User: The target is ribosomal silencing factor RsfS from Alphaproteobacteria.

Target sequence: MPKNHFLSLILETLKNDKAENTVAIDLNGKTNIADYMVITSGSSRRKIIAMAEHLQKTIKSTGIKKISVEGGAECDWVLLDAGDIIIHLFRPEIRDFYKLEKIWMTPQSKIVEGSNHQ

Starting minibinder: SPFIREAIEHLKKNKKKVPPHQKSLIRYFIKLLKRMVSKMEESGEYSKEDIEAAKELKNLFEEKLN

Here is the predicted structure of the unmutated complex.
Amino acid sequence: MPKNHFLSLILETLKNDKAENTVAIDLNGKTNIADYMVITSGSSRRKIIAMAEHLQKTIKSTGIKKISVEGGAECDWVLLDAGDIIIHLFRPEIRDFYKLEKIWMTPQSKIVEGSNHQ
Amino acid sequence: SPFIREAIEHLKKNKKKVPPHQKSLIRYFIKLLKRMVSKMEESGEYSKEDIEAAKELKNLFEEKLN
Repeated sequence: MPKNHFLSLILETLKNDKAENTVAIDLNGKTNIADYMVITSGSSRRKIIAMAEHLQKTIKSTGIKKISVEGGAECDWVLLDAGDIIIHLFRPEIRDFYKLEKIWMTPQSKIVEGSNHQ
Repeated sequence: SPFIREAIEHLKKNKKKVPPHQKSLIRYFIKLLKRMVSKMEESGEYSKEDIEAAKELKNLFEEKLN
């Protein structure tokens, strides 16, 4: 599956789940951790857990067998490592506390606008 | 990179301790930063200043665990 298609599938899944303020950061030329980092927000821990479960099913449907998941059901921050793409699901206040997107953003970064904005 | 230095300045201003339930996530992220630093050192493509900034960022996340 082409990398752009895989990213699009993840972003569409998040859009359908009404994830908030989704950004995708192209990591090529910045780090070798992954090709993309996706950072998004959910309005509650329960919504974040549901989005994480939906993302895992979607990622596995592409043939990817191993996904590392940190944070689990009781975290207000969940990380999914799908190899080429790393996804962060945050409660908004936790996202603002860490500001992880600043680590890898440049003026040239390509950012995908989320379906919701606030 | 100028964005690494911005992240360092933000984390220095933010003294709040990490809640216990987030510590595993911070540890995982520190592992990612360690891999980044190792790759930078091995490649030879990065200045000493860039490598030291990346190490400082990693150290700041490690301090958040205390």

The structures here are models, and every effect on binding is a prediction drawn from them, not a measurement.

What does H10Y do? In the binder's first helix, His10 hydrogen-bonds to the backbone of the target's Phe97 and rests against Lys99.

Reply: It is predicted to be neutral, so the starting design remains the template. Tyr10 bonds to the target's Asp96 backbone instead and touches Phe97 and Lys99, apparently an even trade.

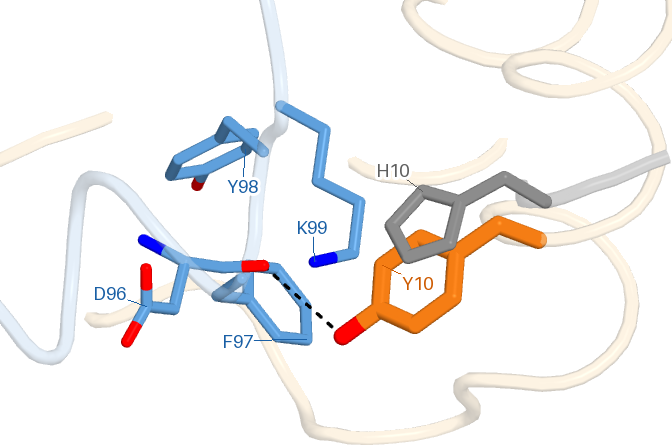
H10Y beside the target's Asp96, Phe97, Tyr98 and Lys99, with the old side chain gray, the new one orange and target residues blue. Throughout, dashed lines are the polar contacts of just the one model drawn; the text goes by what most predictions agree on, which may be fewer bonds.

User: And Q22I? The binder's loop residue Gln22 hydrogen-bonds to the target's Asp76 and Tyr98.

Reply: Predicted affinity falls, and the template stays. The mutant cannot be placed reliably on the target. Isoleucine's side chain makes no hydrogen bonds, which this version of the loop may need.

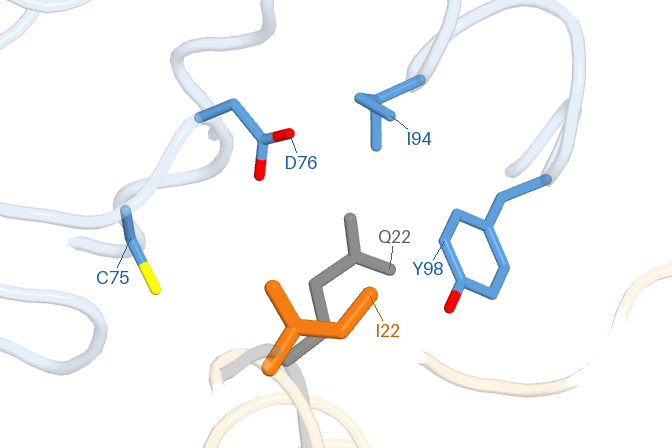
Q22I laid onto the earlier design's pose, with the target's Cys75, Asp76, Ile94 and Tyr98.

User: What about F3Y, L25F and K39L together? Phe3 lies against the target's Met105, Thr106 and Pro107. In the binder's second helix, Leu25 meets the target's Glu70, Gly71, Trp77 and Leu79, while Lys39 grazes Asn32.

Reply: This mutant scores below the template and is dropped. Its binding pose is uncertain. Phe25 might crowd the surface around the target's Trp77, but no single edit can be blamed.

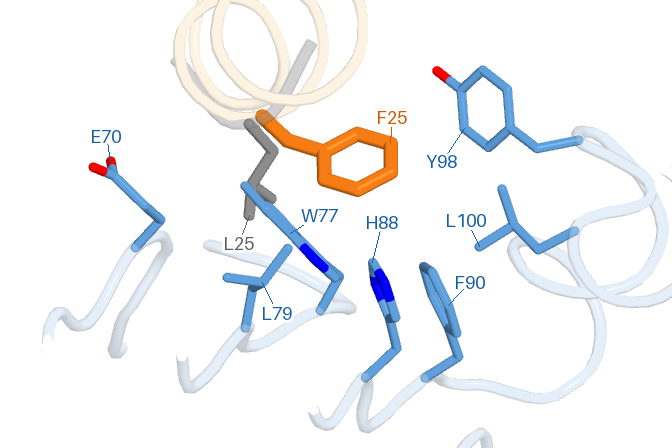
L25F with the target's Glu70, Trp77, Leu79, His88, Phe90, Tyr98 and Leu100.

User: How does I4N fare? Ile4, in the binder's N-terminal loop, only brushes the target's Ile103.

Reply: Predicted affinity rises sharply, making this the new template. Asn4 hydrogen-bonds to the backbone of the target's Lys102 and Met105, and its own backbone bonds to that of Ile103. A small amide suits exposed backbone groups, so it probably pins down the loop as isoleucine could not.

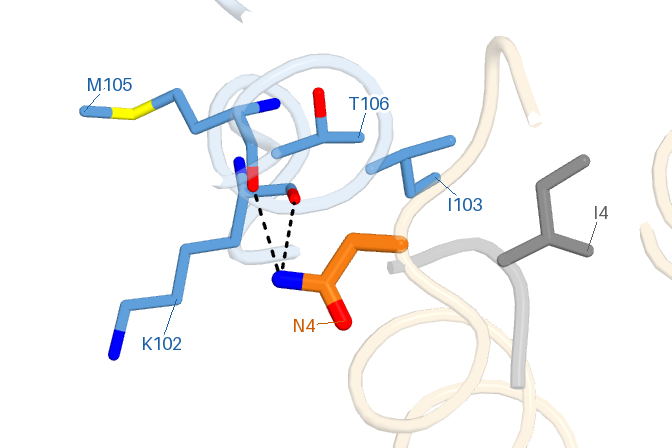
I4N with the target's Lys102, Ile103, Met105 and Thr106.

User: What happens with P2V, H21S and L25A? Pro2 touches the target's Lys30, His21 touches its Glu74 and bonds to Asp76, and Leu25 covers its Glu70, Trp77, Val78 and Leu79.

Reply: The combination is predicted to be beneficial, and all three edits enter the template. Val2 and Ser21 keep their predecessors' partners, while Ala25 touches only the target's Trp77. The binder's Phe29 also reaches Trp77, and its Gln22 gives up the bond to Asp76. Smaller side chains may let the helix settle closer, though the credit cannot be divided.

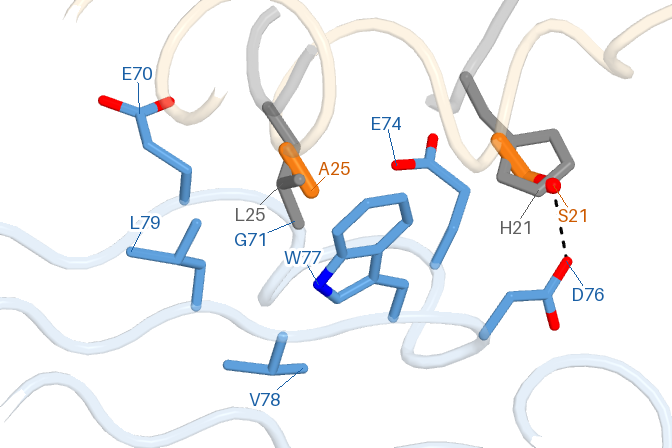
L25A and H21S with the target's Glu70, Gly71, Glu74, Asp76, Trp77, Val78 and Leu79.

User: And Y28H? From the second helix, Tyr28 hydrogen-bonds to the target's Ser68 and Asp81 and lies over Glu70 and Leu79.

Reply: Predicted affinity holds about level, so the template keeps tyrosine. His28 loses the target's Ser68 but retains the other partners, including the Asp81 bond. A smaller polar ring seems sufficient.

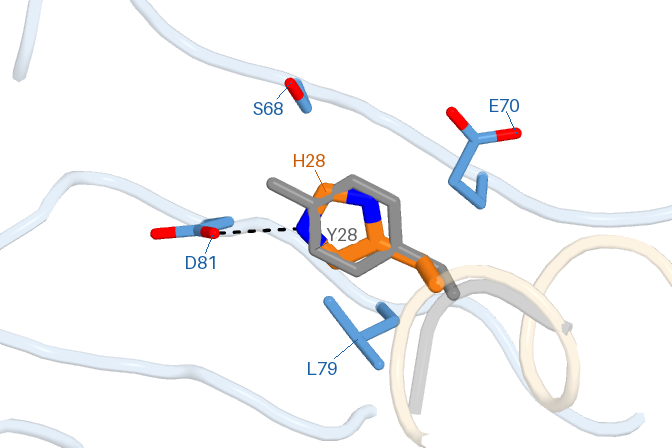
Y28H with the target's Ser68, Glu70, Leu79 and Asp81.

User: What about S1F, V2A and K39R? Ser1 skims the target's Lys30 and Thr106, Val2 leans on its Lys30, and Lys39 bonds to its Asn32 backbone.

Reply: Predicted affinity is lower, and none is kept. Phe1 makes only glancing contact, while Ala2 and Arg39 keep the same partners. The binder's Tyr46 loses a bond to the target's Lys30 backbone, but that also happens with Y28H, so the contacts leave the drop unexplained.

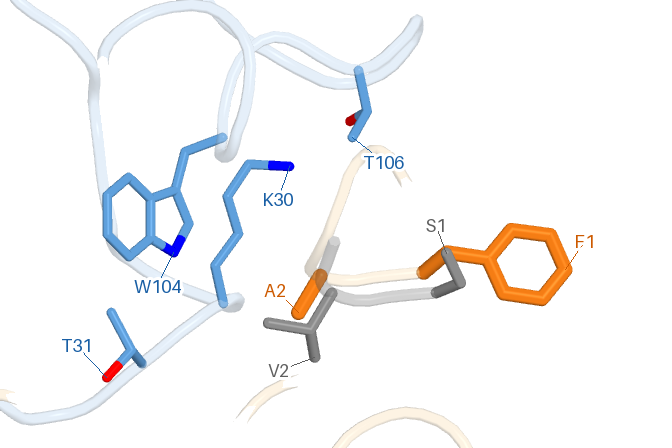
V2A and S1F with the target's Lys30, Thr31, Trp104 and Thr106.

User: What does Q22I do on this template? Gln22 now touches the target's Ile94 and bonds to Tyr98.

Reply: Here it is predicted to be neutral, and the template is unchanged. Ile22 sits against the target's Asp76, Trp77, Ile94 and Tyr98. With glutamine's Asp76 bond already gone, there may be less to lose than before, and nonpolar contact may cover the difference.

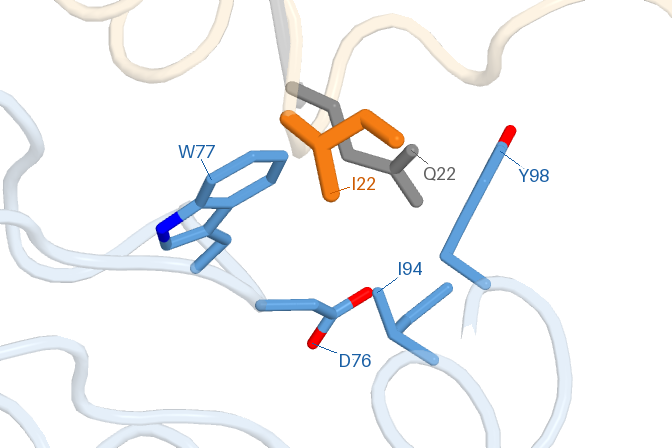
Q22I with the target's Asp76, Trp77, Ile94 and Tyr98.

User: And L32P? Leu32, in the second helix, contacts the target's Ile86.

Reply: It scores far below the template and is discarded. Pro32 still touches the target's Ile86 and adds Ile33, but the binder's Phe29 shifts away from the target's Trp77 and Trp104. Proline lacks the backbone NH a helix needs, so it probably distorts this one.

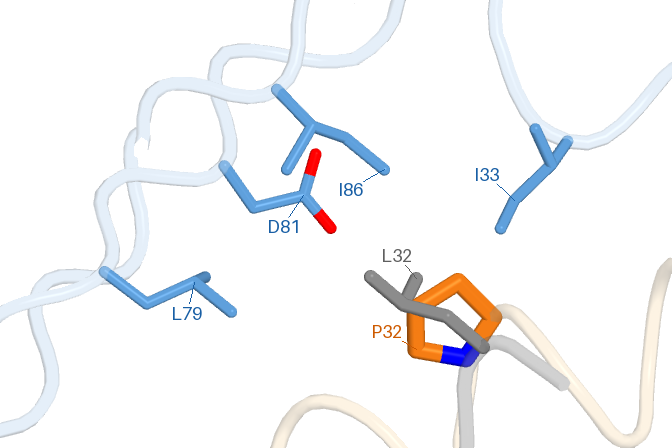
L32P with the target's Ile33, Leu79, Asp81 and Ile86.

User: How about Q22E? Gln22 still has the target's Ile94 and Tyr98 as partners.

Reply: Predicted affinity rises, and Glu22 joins the template. It keeps both partners, despite lying near the target's similarly charged Asp76. The binder's Ser21 gains a backbone bond to Asp76, but it does so with Ile22 too. The likelier reason is that a carboxylate accepts a stronger hydrogen bond from the target's Tyr98.

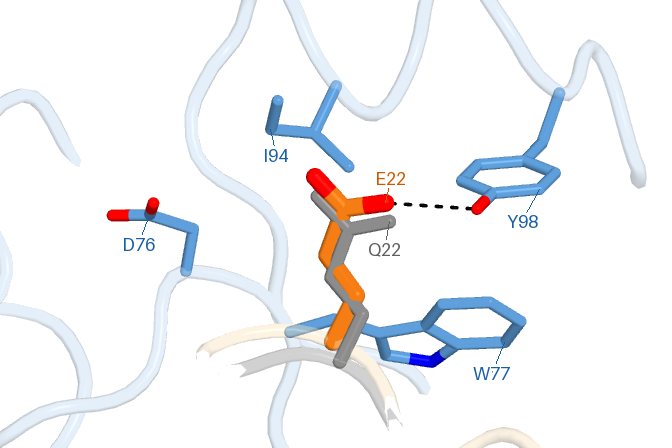
Q22E with the target's Asp76, Trp77, Ile94 and Tyr98.

User: What does I26A do? Ile26, in the second helix, rests on the target's Trp77.

Reply: Predicted affinity barely moves, so isoleucine stays. Ala26 still reaches the target's Trp77, and the binder's Glu22 and Phe29 pick up contact with that ring, perhaps making up for the missing bulk.

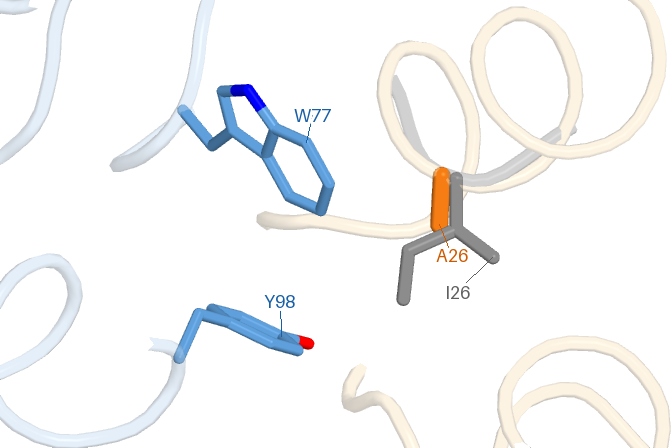
I26A with the target's Trp77 and Tyr98.

User: And F3L, H10R and N14S together? Phe3 sits on the target's Ile103 and Trp104, His10 bonds to its Phe97 backbone and touches Lys99, and the loop residue Asn14 just grazes its Phe97.

Reply: The mutant scores level with the template and is not adopted. Leu3 meets the target's Thr31 and Trp104, Arg10 bonds to its Phe97 and Tyr98 backbones, and Ser14 lies against its Phe97. Each seems to fill much the same role as before, though opposing effects could cancel.

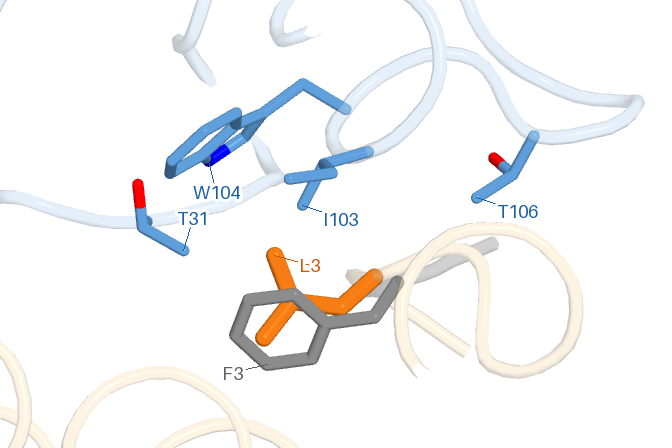
F3L with the target's Thr31, Ile103, Trp104 and Thr106.

User: What about F61V? From the third helix, Phe61 reaches the target's Trp77, Tyr98 and Leu100.

Reply: It is predicted to be deleterious, so phenylalanine remains. Val61 has no consistent contact with the target and is presumably too short to reach this hydrophobic patch.

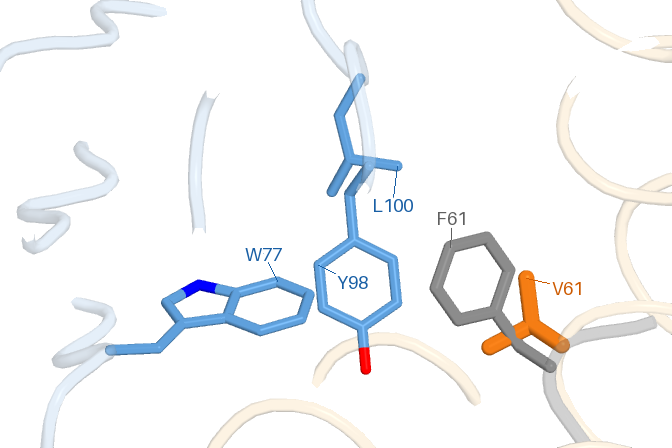
F61V with the target's Trp77, Tyr98 and Leu100.

User: And S21N? In its loop, Ser21 touches the target's Cys75 and bonds to Asp76 through both side chain and backbone.

Reply: Predicted affinity falls steeply, and the template keeps serine. Asn21 still touches the target's Cys75 but bonds to the Glu74 backbone, abandoning Asp76. Histidine and serine both hold Asp76, so losing that anchor probably matters more than size alone.

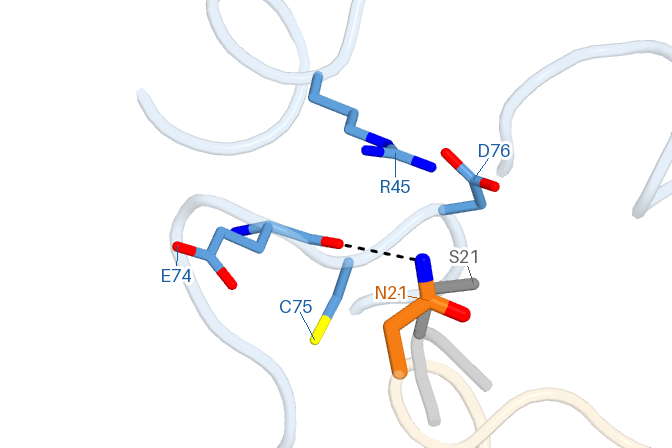
S21N with the target's Arg45, Glu74, Cys75 and Asp76.

User: What happens with K16Q, Y46W and L57K? In the binder's loops, Lys16 lies along the target's Phe97 and Tyr98, and Tyr46 skims its Lys30, Thr31 and Asn32. Leu57, in the third helix, meets the target's Ile103 and Trp104.

Reply: Predicted affinity is much lower, and the template stands. Gln16 drifts out of contact, Trp46 leans on the target's Lys30, and Lys57 retains only its Ile103. The binder also loses Ser21's bonds to Asp76 and Asn4's backbone bond to Ile103. A charge on a hydrophobic patch makes Lys57 a suspect, but it is not tested alone.

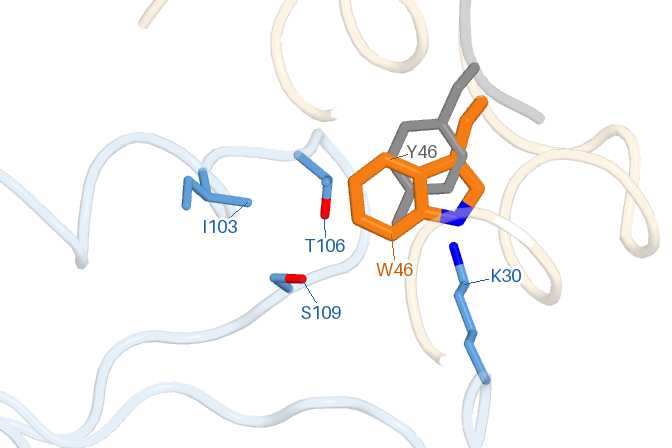
Y46W, with the old binder laid onto the new pose, beside the target's Lys30, Ile103, Thr106 and Ser109.

User: What does F3L do by itself? Phe3 rests on the target's Ile103 and Trp104.

Reply: It is predicted to be neutral, leaving the template as it is. Leu3 keeps the target's Trp104, suggesting that a hydrophobic side chain serves here without being aromatic.

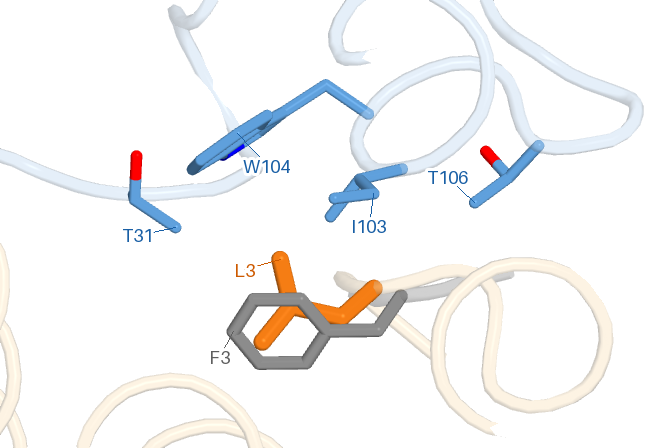
F3L with the target's Thr31, Ile103, Trp104 and Thr106.

User: How about A7D, V18F and Y46F? Ala7, in the first helix, sits against the target's Lys102 and Ile103. The loop residues Val18 and Tyr46 only brush the target, at Tyr98 and around Lys30 respectively.

Reply: The mutant scores far below the template and is set aside. Asp7 keeps alanine's partners, Phe18 reaches the target's Phe97 and Tyr98, and Phe46 stays peripheral. The binder's Asn4 loses its bond to Met105, and its Ser24 loses one to Glu70. Pressing aspartate's charge against the target's Ile103 could be costly, though the other edits may contribute.

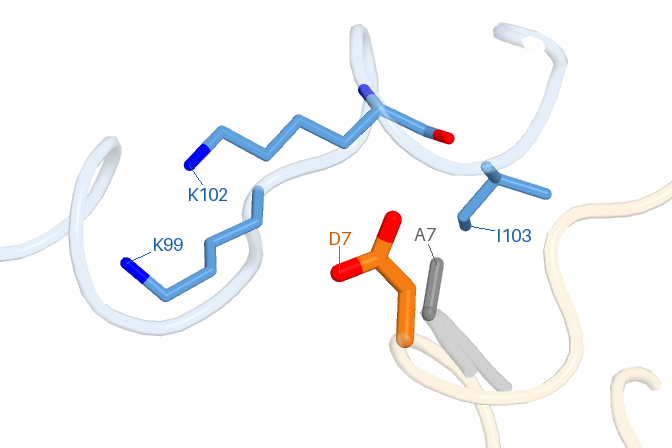
A7D with the target's Lys99, Lys102 and Ile103.

User: And N14S alone? Asn14 makes only light contact with the target's Phe97.

Reply: Predicted affinity is essentially unchanged, so asparagine stays. Ser14 fits more snugly against the target's Phe97, but this edge contact seems to count for little.

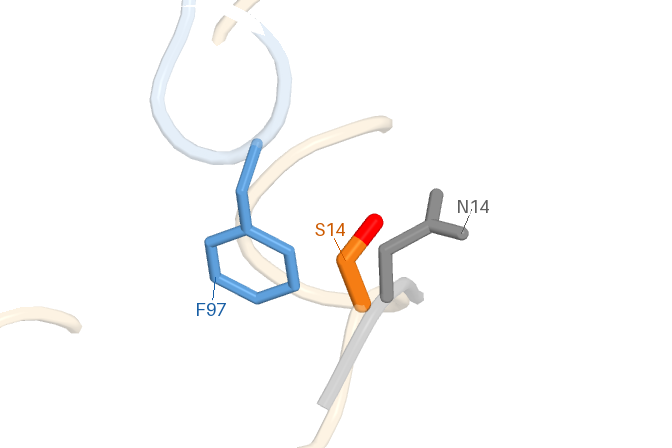
N14S with the target's Phe97.

User: Which design comes out best, and what does this target want from a binder?

Reply: The best is the template carrying P2V, I4N, H21S, Q22E and L25A. Its predicted affinity is far higher than the starting design's, and its interface is modelled with confidence.

Final sequence: SVFNREAIEHLKKNKKKVPPSEKSAIRYFIKLLKRMVSKMEESGEYSKEDIEAAKELKNLFEEKLN

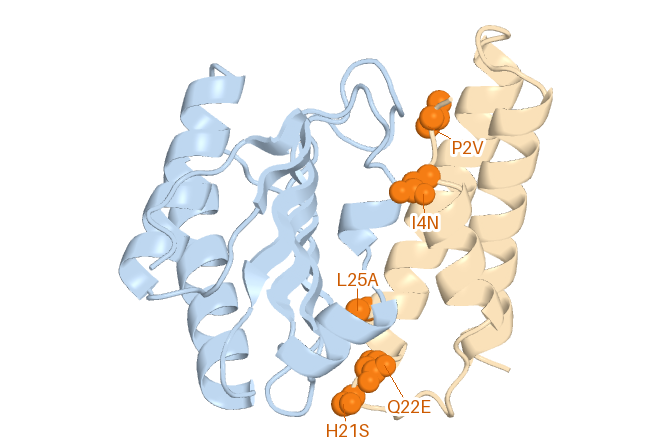
The final complex, with the target pale blue, the binder pale orange and side chains that differ from the start as orange spheres.

The predictions favor polar anchors around a hydrophobic center. The binder's Asn4 grips the target's backbone from Lys102 to Met105, its Ser21 holds Asp76, and its Glu22 bonds to Tyr98. A polar ring at binder position 28 suits the target's Asp81.

Between these anchors, they favor a large hydrophobic side chain at binder position 61, facing the target's Trp77, Tyr98 and Leu100. Phe29 and Leu57 extend that nonpolar contact, although neither is tested alone. Binder positions 3, 10, 14 and 26 tolerate the single substitutions tried.

They argue against proline at binder position 32, asparagine at 21 and a short side chain at 61. Less certainly, since the evidence comes from combined edits, they favor a small residue at 25 and no charge at 7 or 57, where the binder meets the target's Ile103.